# Editing a minibinder against a Parvimonas phosphoglucomutase

The target is phosphoglucomutase (alpha-D-glucose-1,6-bisphosphate-dependent) from Parvimonas sp. oral taxon 393, possibly a single domain of it.

Target sequence: MMVVEMAAYYKKQGKSLLEVLNDIYEEFGYYNERQISLELEGIEGQQRIGRMMEDFRENPIEEMGDISLKEIIDFKDGYLDFPKQNCLKYYLNDGSWYALRPSGTEPKIKLYIYTIGKTEQESIDKLDLIEKVCREKMNNVK

Starting binder: SREEEAIITLKKILQYLTRFFRADGKPTPKQVKLLEFALEVVEEDAKKYPDSPEIKSLTSQIRDMVNKLKAQ

Here is the predicted structure of the unmutated complex.
Amino acid sequence: MMVVEMAAYYKKQGKSLLEVLNDIYEEFGYYNERQISLELEGIEGQQRIGRMMEDFRENPIEEMGDISLKEIIDFKDGYLDFPKQNCLKYYLNDGSWYALRPSGTEPKIKLYIYTIGKTEQESIDKLDLIEKVCREKMNNVK
Amino acid sequence: SREEEAIITLKKILQYLTRFFRADGKPTPKQVKLLEFALEVVEEDAKKYPDSPEIKSLTSQIRDMVNKLKAQ
């Protein structure tokens, strides 16, 4: 009787919008996104950005903490019916990803990050980790 | 108010699903079942507020997003 009454009690409360939202978080995870721009100067800046892209192609980041690389999409080889683009996208084993896209008109490169965590804070921590590792790799390219 | 709380929660549901879609998310069969259940709850809760154009709009947007995610 006690167990049945508690189950009935939770089923009555389990029909709220808030409880459905929490169910979505628990089953799908918490995700967040961030966009970072790194701006350099002049022709030398543009050339350095090209070397950054080549470094990411040749020496991809295999692991960041507990997150490992799953798949690389290099749009310069074509993607579906779209024209060739200078963009790299890295899918990670937890469902997170990041992408690098240089500007066509400025010595500027954008880093797009999408993360999933078991909590809101974990997804944010993953944003910070991916940004830190990517910035360090870019900074090491002279 | 209960209506205001419902609007806040509906916005969070829609925002989450939109982010999942933009992240190239592909729901598993178990996740699809949860989305179908969530839509039923959202649509049933909307009946509590028949004169709210905002709740009607949010409900419609959530339905459209669930359908988009299921079609992936």

All structures and binding outcomes here are computer predictions, not measurements.

## Trial 1: L10→A, S52→D

Binder L10, in helix 1, packs against target L17, while loop residue S52 has no steady contact. The pair is predicted to be favorable for binding and becomes the baseline.

Neither new residue holds a target contact, but binder R22 gains a hydrogen bond to target Y114, and binder D24 now rests against target W97. The binder may settle a little differently, though neither edit can be credited alone.

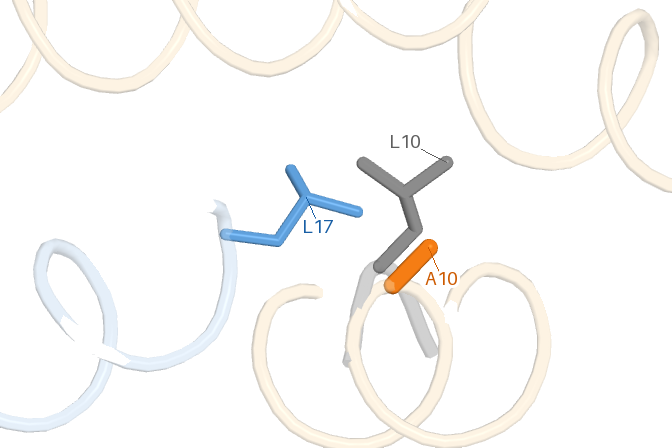
Binder L10→A beside target L17, with the old side chain gray, the new one orange and target residues blue. In every panel, a dashed line is a polar contact in that particular model; some don't hold up in repeat predictions, and the text doesn't count them.

## Trial 2: K12→M, R22→M, V41→N

In helix 1, binder K12 touches target L21, and R22 forms a salt bridge with target E33 besides contacting Y114. V41, in helix 2, packs on target L17 and V20. The mutant is classed as affinity-reducing by the prediction.

M12 keeps its contact, but M22 only grazes target W97 and Y114. N41 keeps target V20 and hydrogen-bonds to the K15 backbone, but leaves L17. Losing both a charge pair and nonpolar packing plausibly outweighs the new bond.

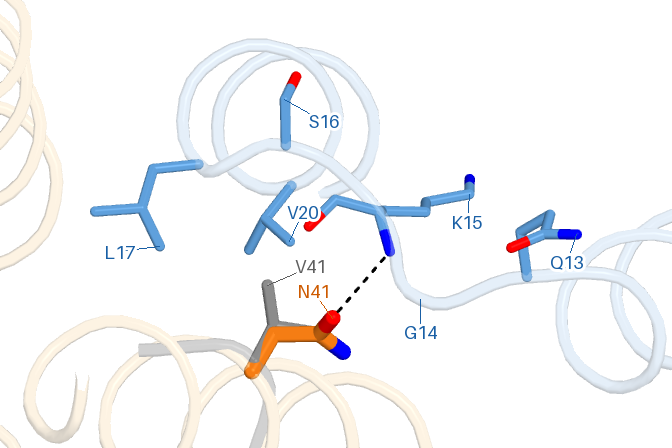
Binder V41→N near target K15, L17 and V20.

## Trial 3: Y16→R, A23→L, D24→N

Binder Y16 lies against target I24, Y25, F28 and Y31 and hydrogen-bonds to the G29 backbone. A23, ending helix 1, touches target Y31 and Y114 and makes a backbone hydrogen bond to W97. Loop residue D24 engages target K89, Y91 and W97. Following these edits, the modelled complex shows impaired binding.

R16 retains only target I24 and Y25, L23 only Y31, and N24 nothing steady. Binder R22 also loses target Y114. Leucine may be too large for alanine's niche, but the losses are too widespread to assign blame.

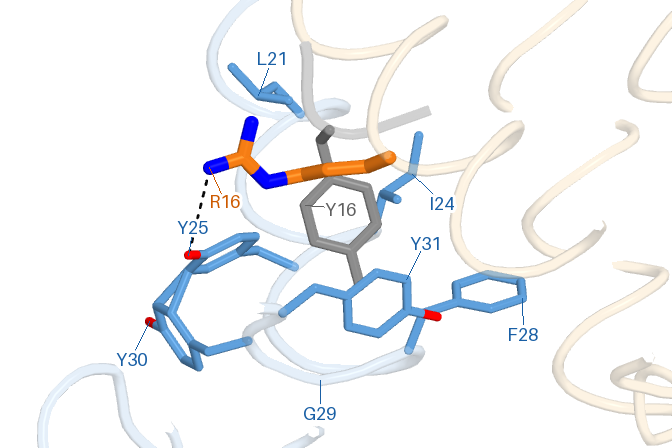
Binder Y16→R among target I24, Y25, F28 and Y31.

## Trial 4: R19→K, R22→Q, F37→M

Binder R19, in helix 1, packs on target Y31 and hydrogen-bonds to its backbone. R22 holds target E33 and Y114, and F37, in helix 2, covers target Q13, K15 and V20. This set is computed to be unfavorable for binding.

K19 and M37 merely brush target Y31 and K15, respectively, and Q22 has no lasting contact. Even conservative swaps seem to give up something useful here: lysine lacks arginine's flat hydrogen-bonding group, glutamine its charge, and methionine phenylalanine's broad face.

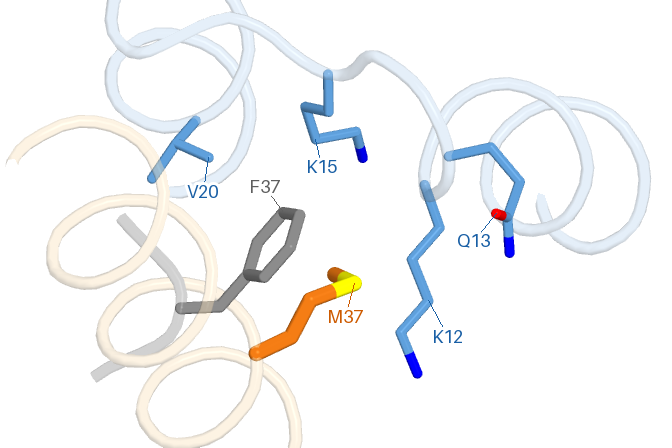
Binder F37→M near target Q13, K15 and V20.

## Trial 5: R22→E, D24→M, P27→S

Binder R22 pairs with target E33, and D24 with target K89. Loop residue P27 just reaches target F28. The predicted classification is affinity-reducing.

M24 finds target G95 and I116, but E22 and S27 make no steady contact, and binder R19 loses its hydrogen bond to target Y31. The charge reversal is a likely contributor, since it replaces the partner of target E33 with another acid.

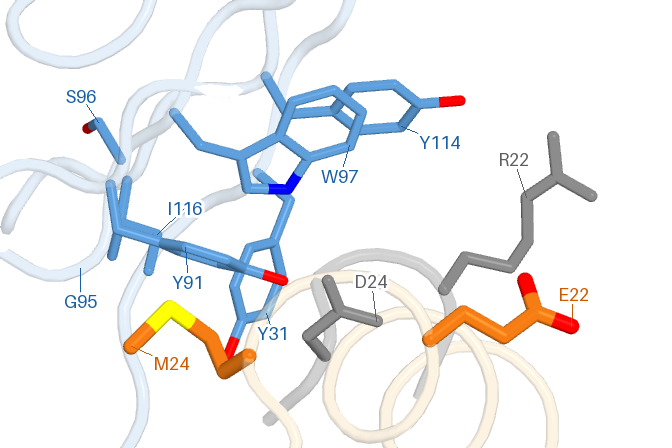
Binder D24→M and R22→E, with target Y31, G95, W97, Y114 and I116.

## Trial 6: I13→T, V41→N

Binder I13, in helix 1, packs on target L21, and V41 on target L17 and V20. After these edits, predicted binding is severely impaired.

The model cannot place the binder reliably. Both edits bring polar groups to the greasy face of a target helix, where burying them would be costly. N41 still allowed a bound structure in trial 2, so T13 or the combination may be responsible.

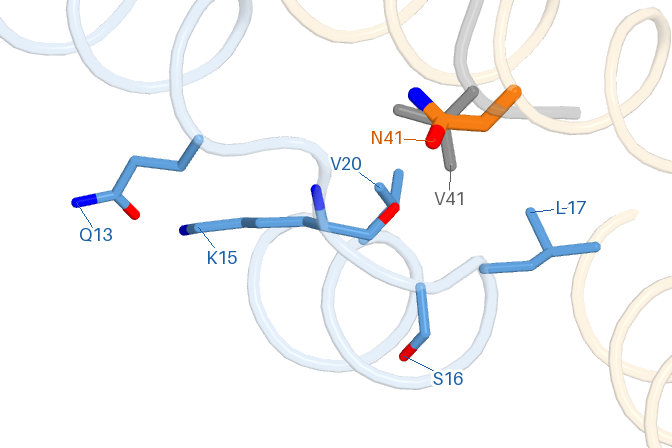
Binder V41→N beside target K15, S16, L17 and V20.

## Trial 7: A6→G, A23→S

Binder A6, early in helix 1, grazes target L17, while A23 nestles against target Y31, W97 and Y114. The pair is predicted to be strongly unfavorable for binding.

No dependable bound structure emerges, so contacts offer no explanation. Glycine may loosen the helix, and serine's hydroxyl may suit the aromatic surroundings poorly.

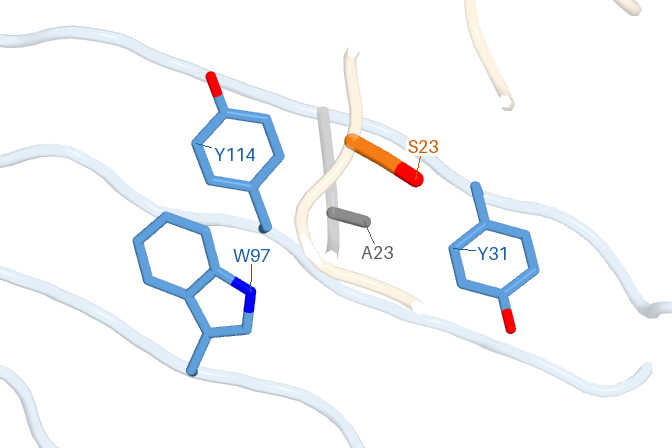
Binder A23→S, laid onto the earlier design's pose, with target Y31, W97 and Y114.

## Trial 8: Y16→N, D24→P

Binder Y16 spans target I24, Y25, F28 and Y31, and D24 has polar links to target K89 and Y91. The prediction puts this mutant in the strongly affinity-reducing class.

Its placement on the target is uncertain. Asparagine is short and a poor helix former, while proline restricts the turn after helix 1. Either could be the cause.

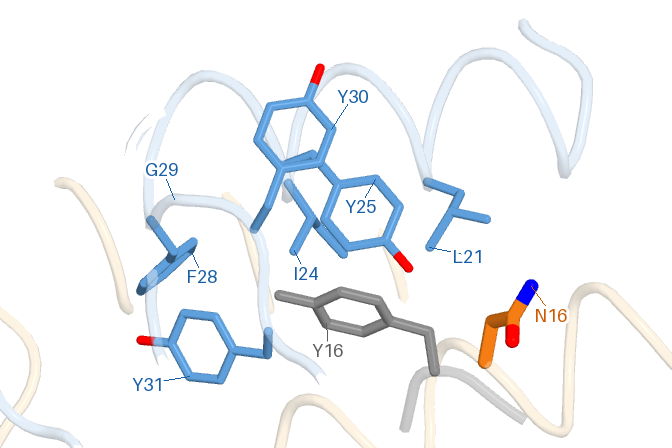
Binder Y16→N near target I24, Y25, F28 and Y31.

## Trial 9: L35→I

Binder L35, in helix 2, packs on target F28. With this edit, the complex is expected to bind less well.

I35 still touches target F28, but farther away binder R22 loses target Y114 and binder D24 loses target W97. The local contact does not explain this. Isoleucine branches closer to the backbone and may shift how the helices sit.

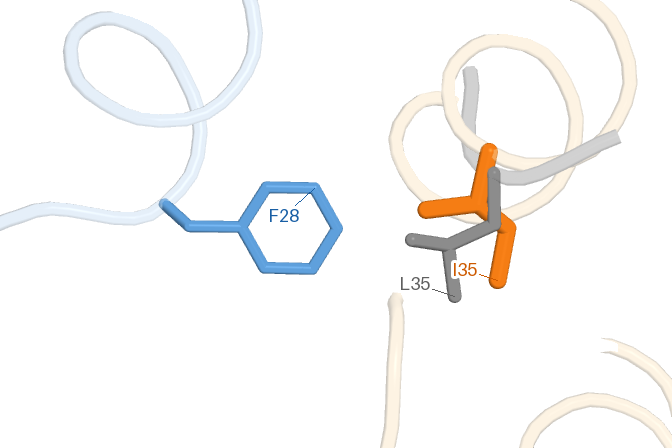
Binder L35→I against target F28.

## Trial 10: A23→I, F37→D

Binder A23 sits among target Y31, W97 and Y114, and F37 lies over target Q13, K15 and V20. These edits are computed to be highly unfavorable for binding.

I23 touches target W97 and Y114 but loses Y31 and the backbone hydrogen bond. D37 holds nothing steadily, despite the nearby target K15. Binder R19 and R22 lose their hydrogen bonds to target Y31 and Y114. Extra bulk at 23 may push the binder off the strands, while aspartate cannot replace the ring's packing.

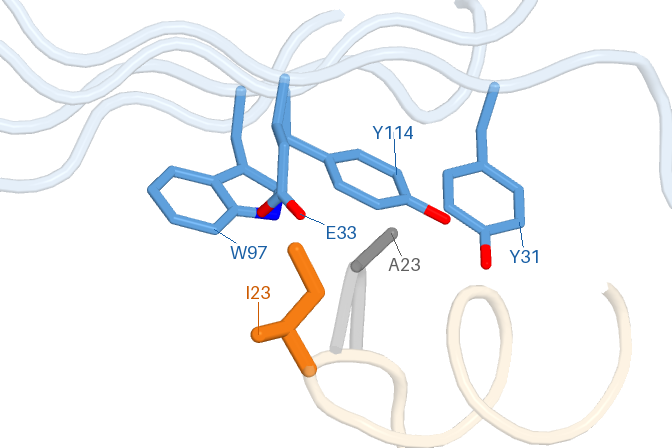
Binder A23→I among target Y31, E33, W97 and Y114.

## Trial 11: Q15→T, Y16→Q, D24→G

Binder Q15, in helix 1, has no steady contact. Y16 covers target I24, Y25, F28 and Y31 and bonds to the G29 backbone, while D24 engages target K89, Y91 and W97. The predicted classification is affinity-enhancing, and all three edits join the baseline.

T15 and G24 hold no target contacts. Q16 packs on target Y25 and hydrogen-bonds to the Y31 backbone. Binder I13 gains target L17 and I24, and the binder's own L17 reaches target I24.

Glutamine may let helix 1 settle closer while reaching the strand edge, a fit that longer arginine and shorter asparagine could miss. Glycine may also ease the turn. No edit is isolated, but the tyrosine ring and D24's salt bridge are dispensable in this combination.

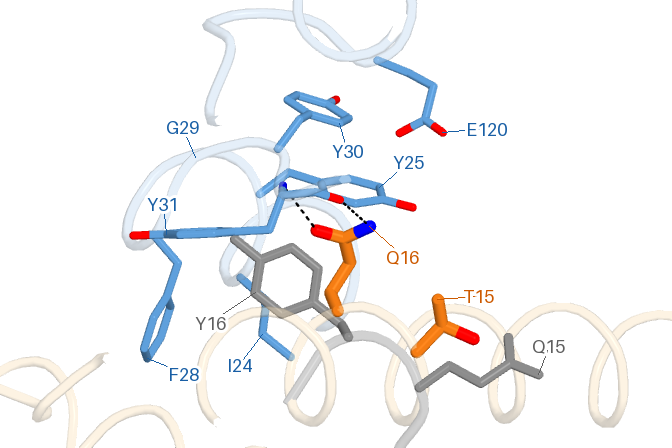
Binder Y16→Q and Q15→T, with target I24, Y25, F28 and Y31.

## Trial 12: I13→M

Binder I13 now packs on target L17, L21 and I24. Following the edit, the modelled complex shows improved binding, so M13 enters the baseline.

M13 keeps target L21 and I24 but leaves L17. Binder L17 also loses target I24, and binder L34 loses target F28, so added contacts do not explain the gain. Methionine is flexible, nonpolar and comfortable in helices, and may fit here with less strain.

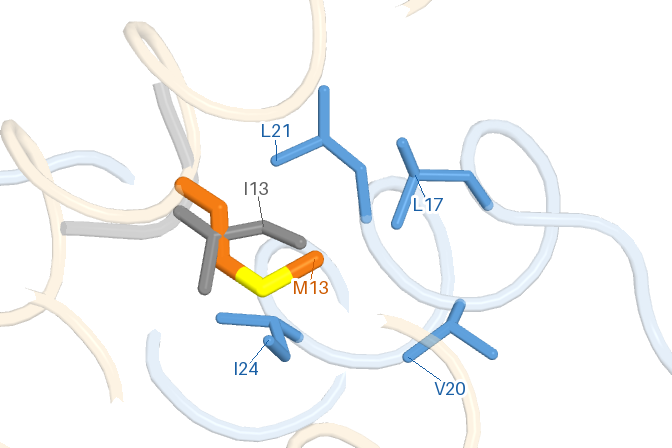
Binder I13→M beside target L17, L21 and I24.

## Trial 13: K30→R, Q31→F

At the start of helix 2, binder K30 forms a salt bridge with target E27, and Q31 packs on target E27 and F28. The pair is predicted to be very unfavorable for binding.

The model finds no convincing docked arrangement. Arginine preserves the charge, so a rigid ring crowding target E27 and F28 is the more obvious suspect, though neither edit is tested alone.

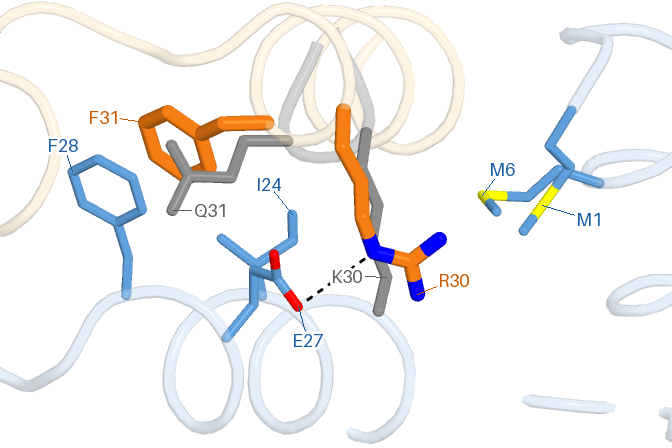
Binder Q31→F and K30→R near target E27 and F28.

## Trial 14: R19→Y, A38→R

Binder R19 hydrogen-bonds to the target Y31 backbone and packs on Y31 and N32. A38, in helix 2, lightly touches target V20 and I24. This mutant is classed as sharply affinity-reducing in the prediction.

The binder has no reliable position. Tyrosine may fail to reproduce the backbone bond, and R38 would bring a large charged group into a narrow nonpolar space.

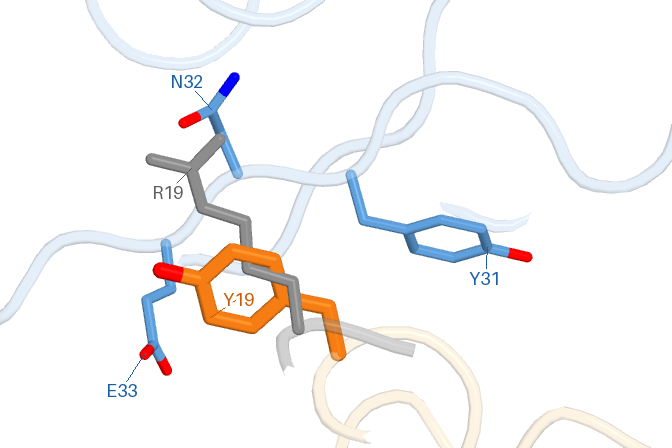
Binder R19→Y beside target Y31, N32 and E33.

## Trial 15: R19→F

This time binder R19, with its contacts to target Y31 and N32, changes alone. Following the edit, predicted binding is greatly impaired.

F19 packs on target Y31 and Y114, but its ring cannot make the backbone hydrogen bond. Binder R22 loses its salt bridge to target E33, binder F20 loses target Y31, and binder T9 loses target L18. Together with the lysine and tyrosine variants, this suggests that arginine's reach and hydrogen bonding help align the whole helix.

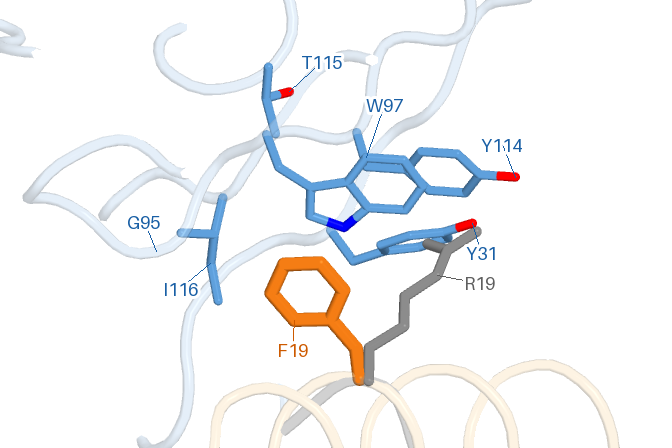
Binder R19→F, with the old binder laid onto the new pose, near target Y31, W97 and Y114.

## Trial 16: M13→P

Binder M13 packs on target L21 and I24 from the middle of helix 1. The edit is computed to be strongly unfavorable for binding.

No trustworthy complex results. Proline lacks the backbone NH needed for helical hydrogen bonding, so it probably distorts the helix as well as removing methionine's packing.

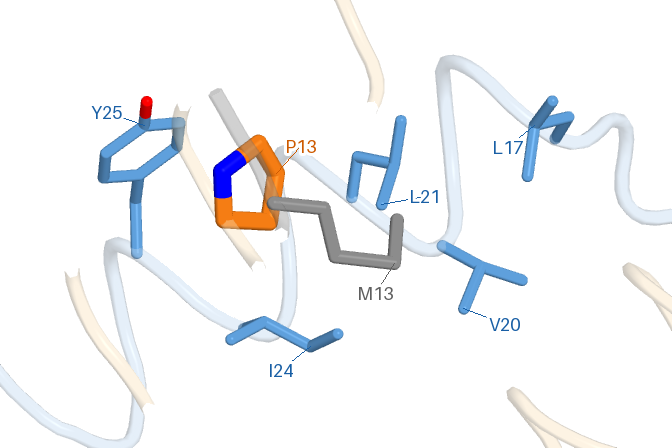
Binder M13→P near target L21 and I24.

## The best design and what the target wants

The best design comes from trial 12 and carries L10→A, I13→M, Q15→T, Y16→Q, D24→G and S52→D. It has a confidently modelled interface and is predicted to bind far better than the start.

Final binder: SREEEAIITAKKMLTQLTRFFRAGGKPTPKQVKLLEFALEVVEEDAKKYPDDPEIKSLTSQIRDMVNKLKAQ

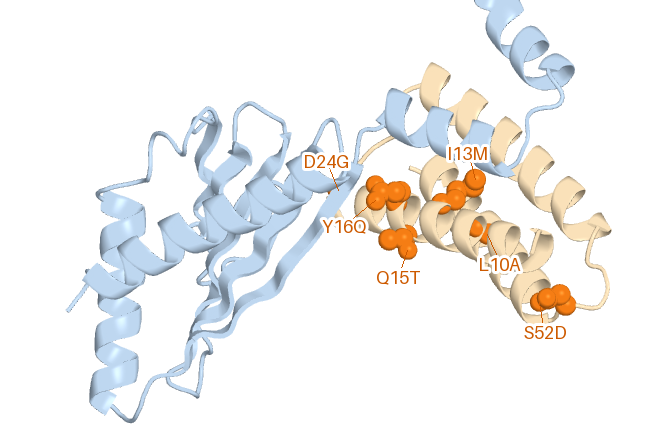
The final complex, with the target pale blue, the binder pale orange and side chains that differ from the start as orange spheres.

Against the target helix bearing L17, V20, L21 and I24, the predictions favor nonpolar packing: methionine at binder 13, phenylalanine at 37 and valine at 41. Leucine is preferred to isoleucine at binder 35, against target F28. Nearby, the best design keeps binder K30 paired with target E27, and Q31 beside it.

Along the target strands, the predictions favor well-placed polar groups. Binder Q16 and R19 hydrogen-bond to the target Y31 backbone, and binder R22 pairs with target E33. Small A23 fits among target Y31, W97 and Y114, and its neighbor at 24 can be glycine. Of these, R19 has the most direct support, since most other edits come in groups.

The predictions argue against proline within helix 1, aromatic rings at binder 19, loss of the positive charge at 22, and polar residues at 13, 37 or 41. More tentatively, they also discourage replacing A23 or adding bulk at 31 and 38.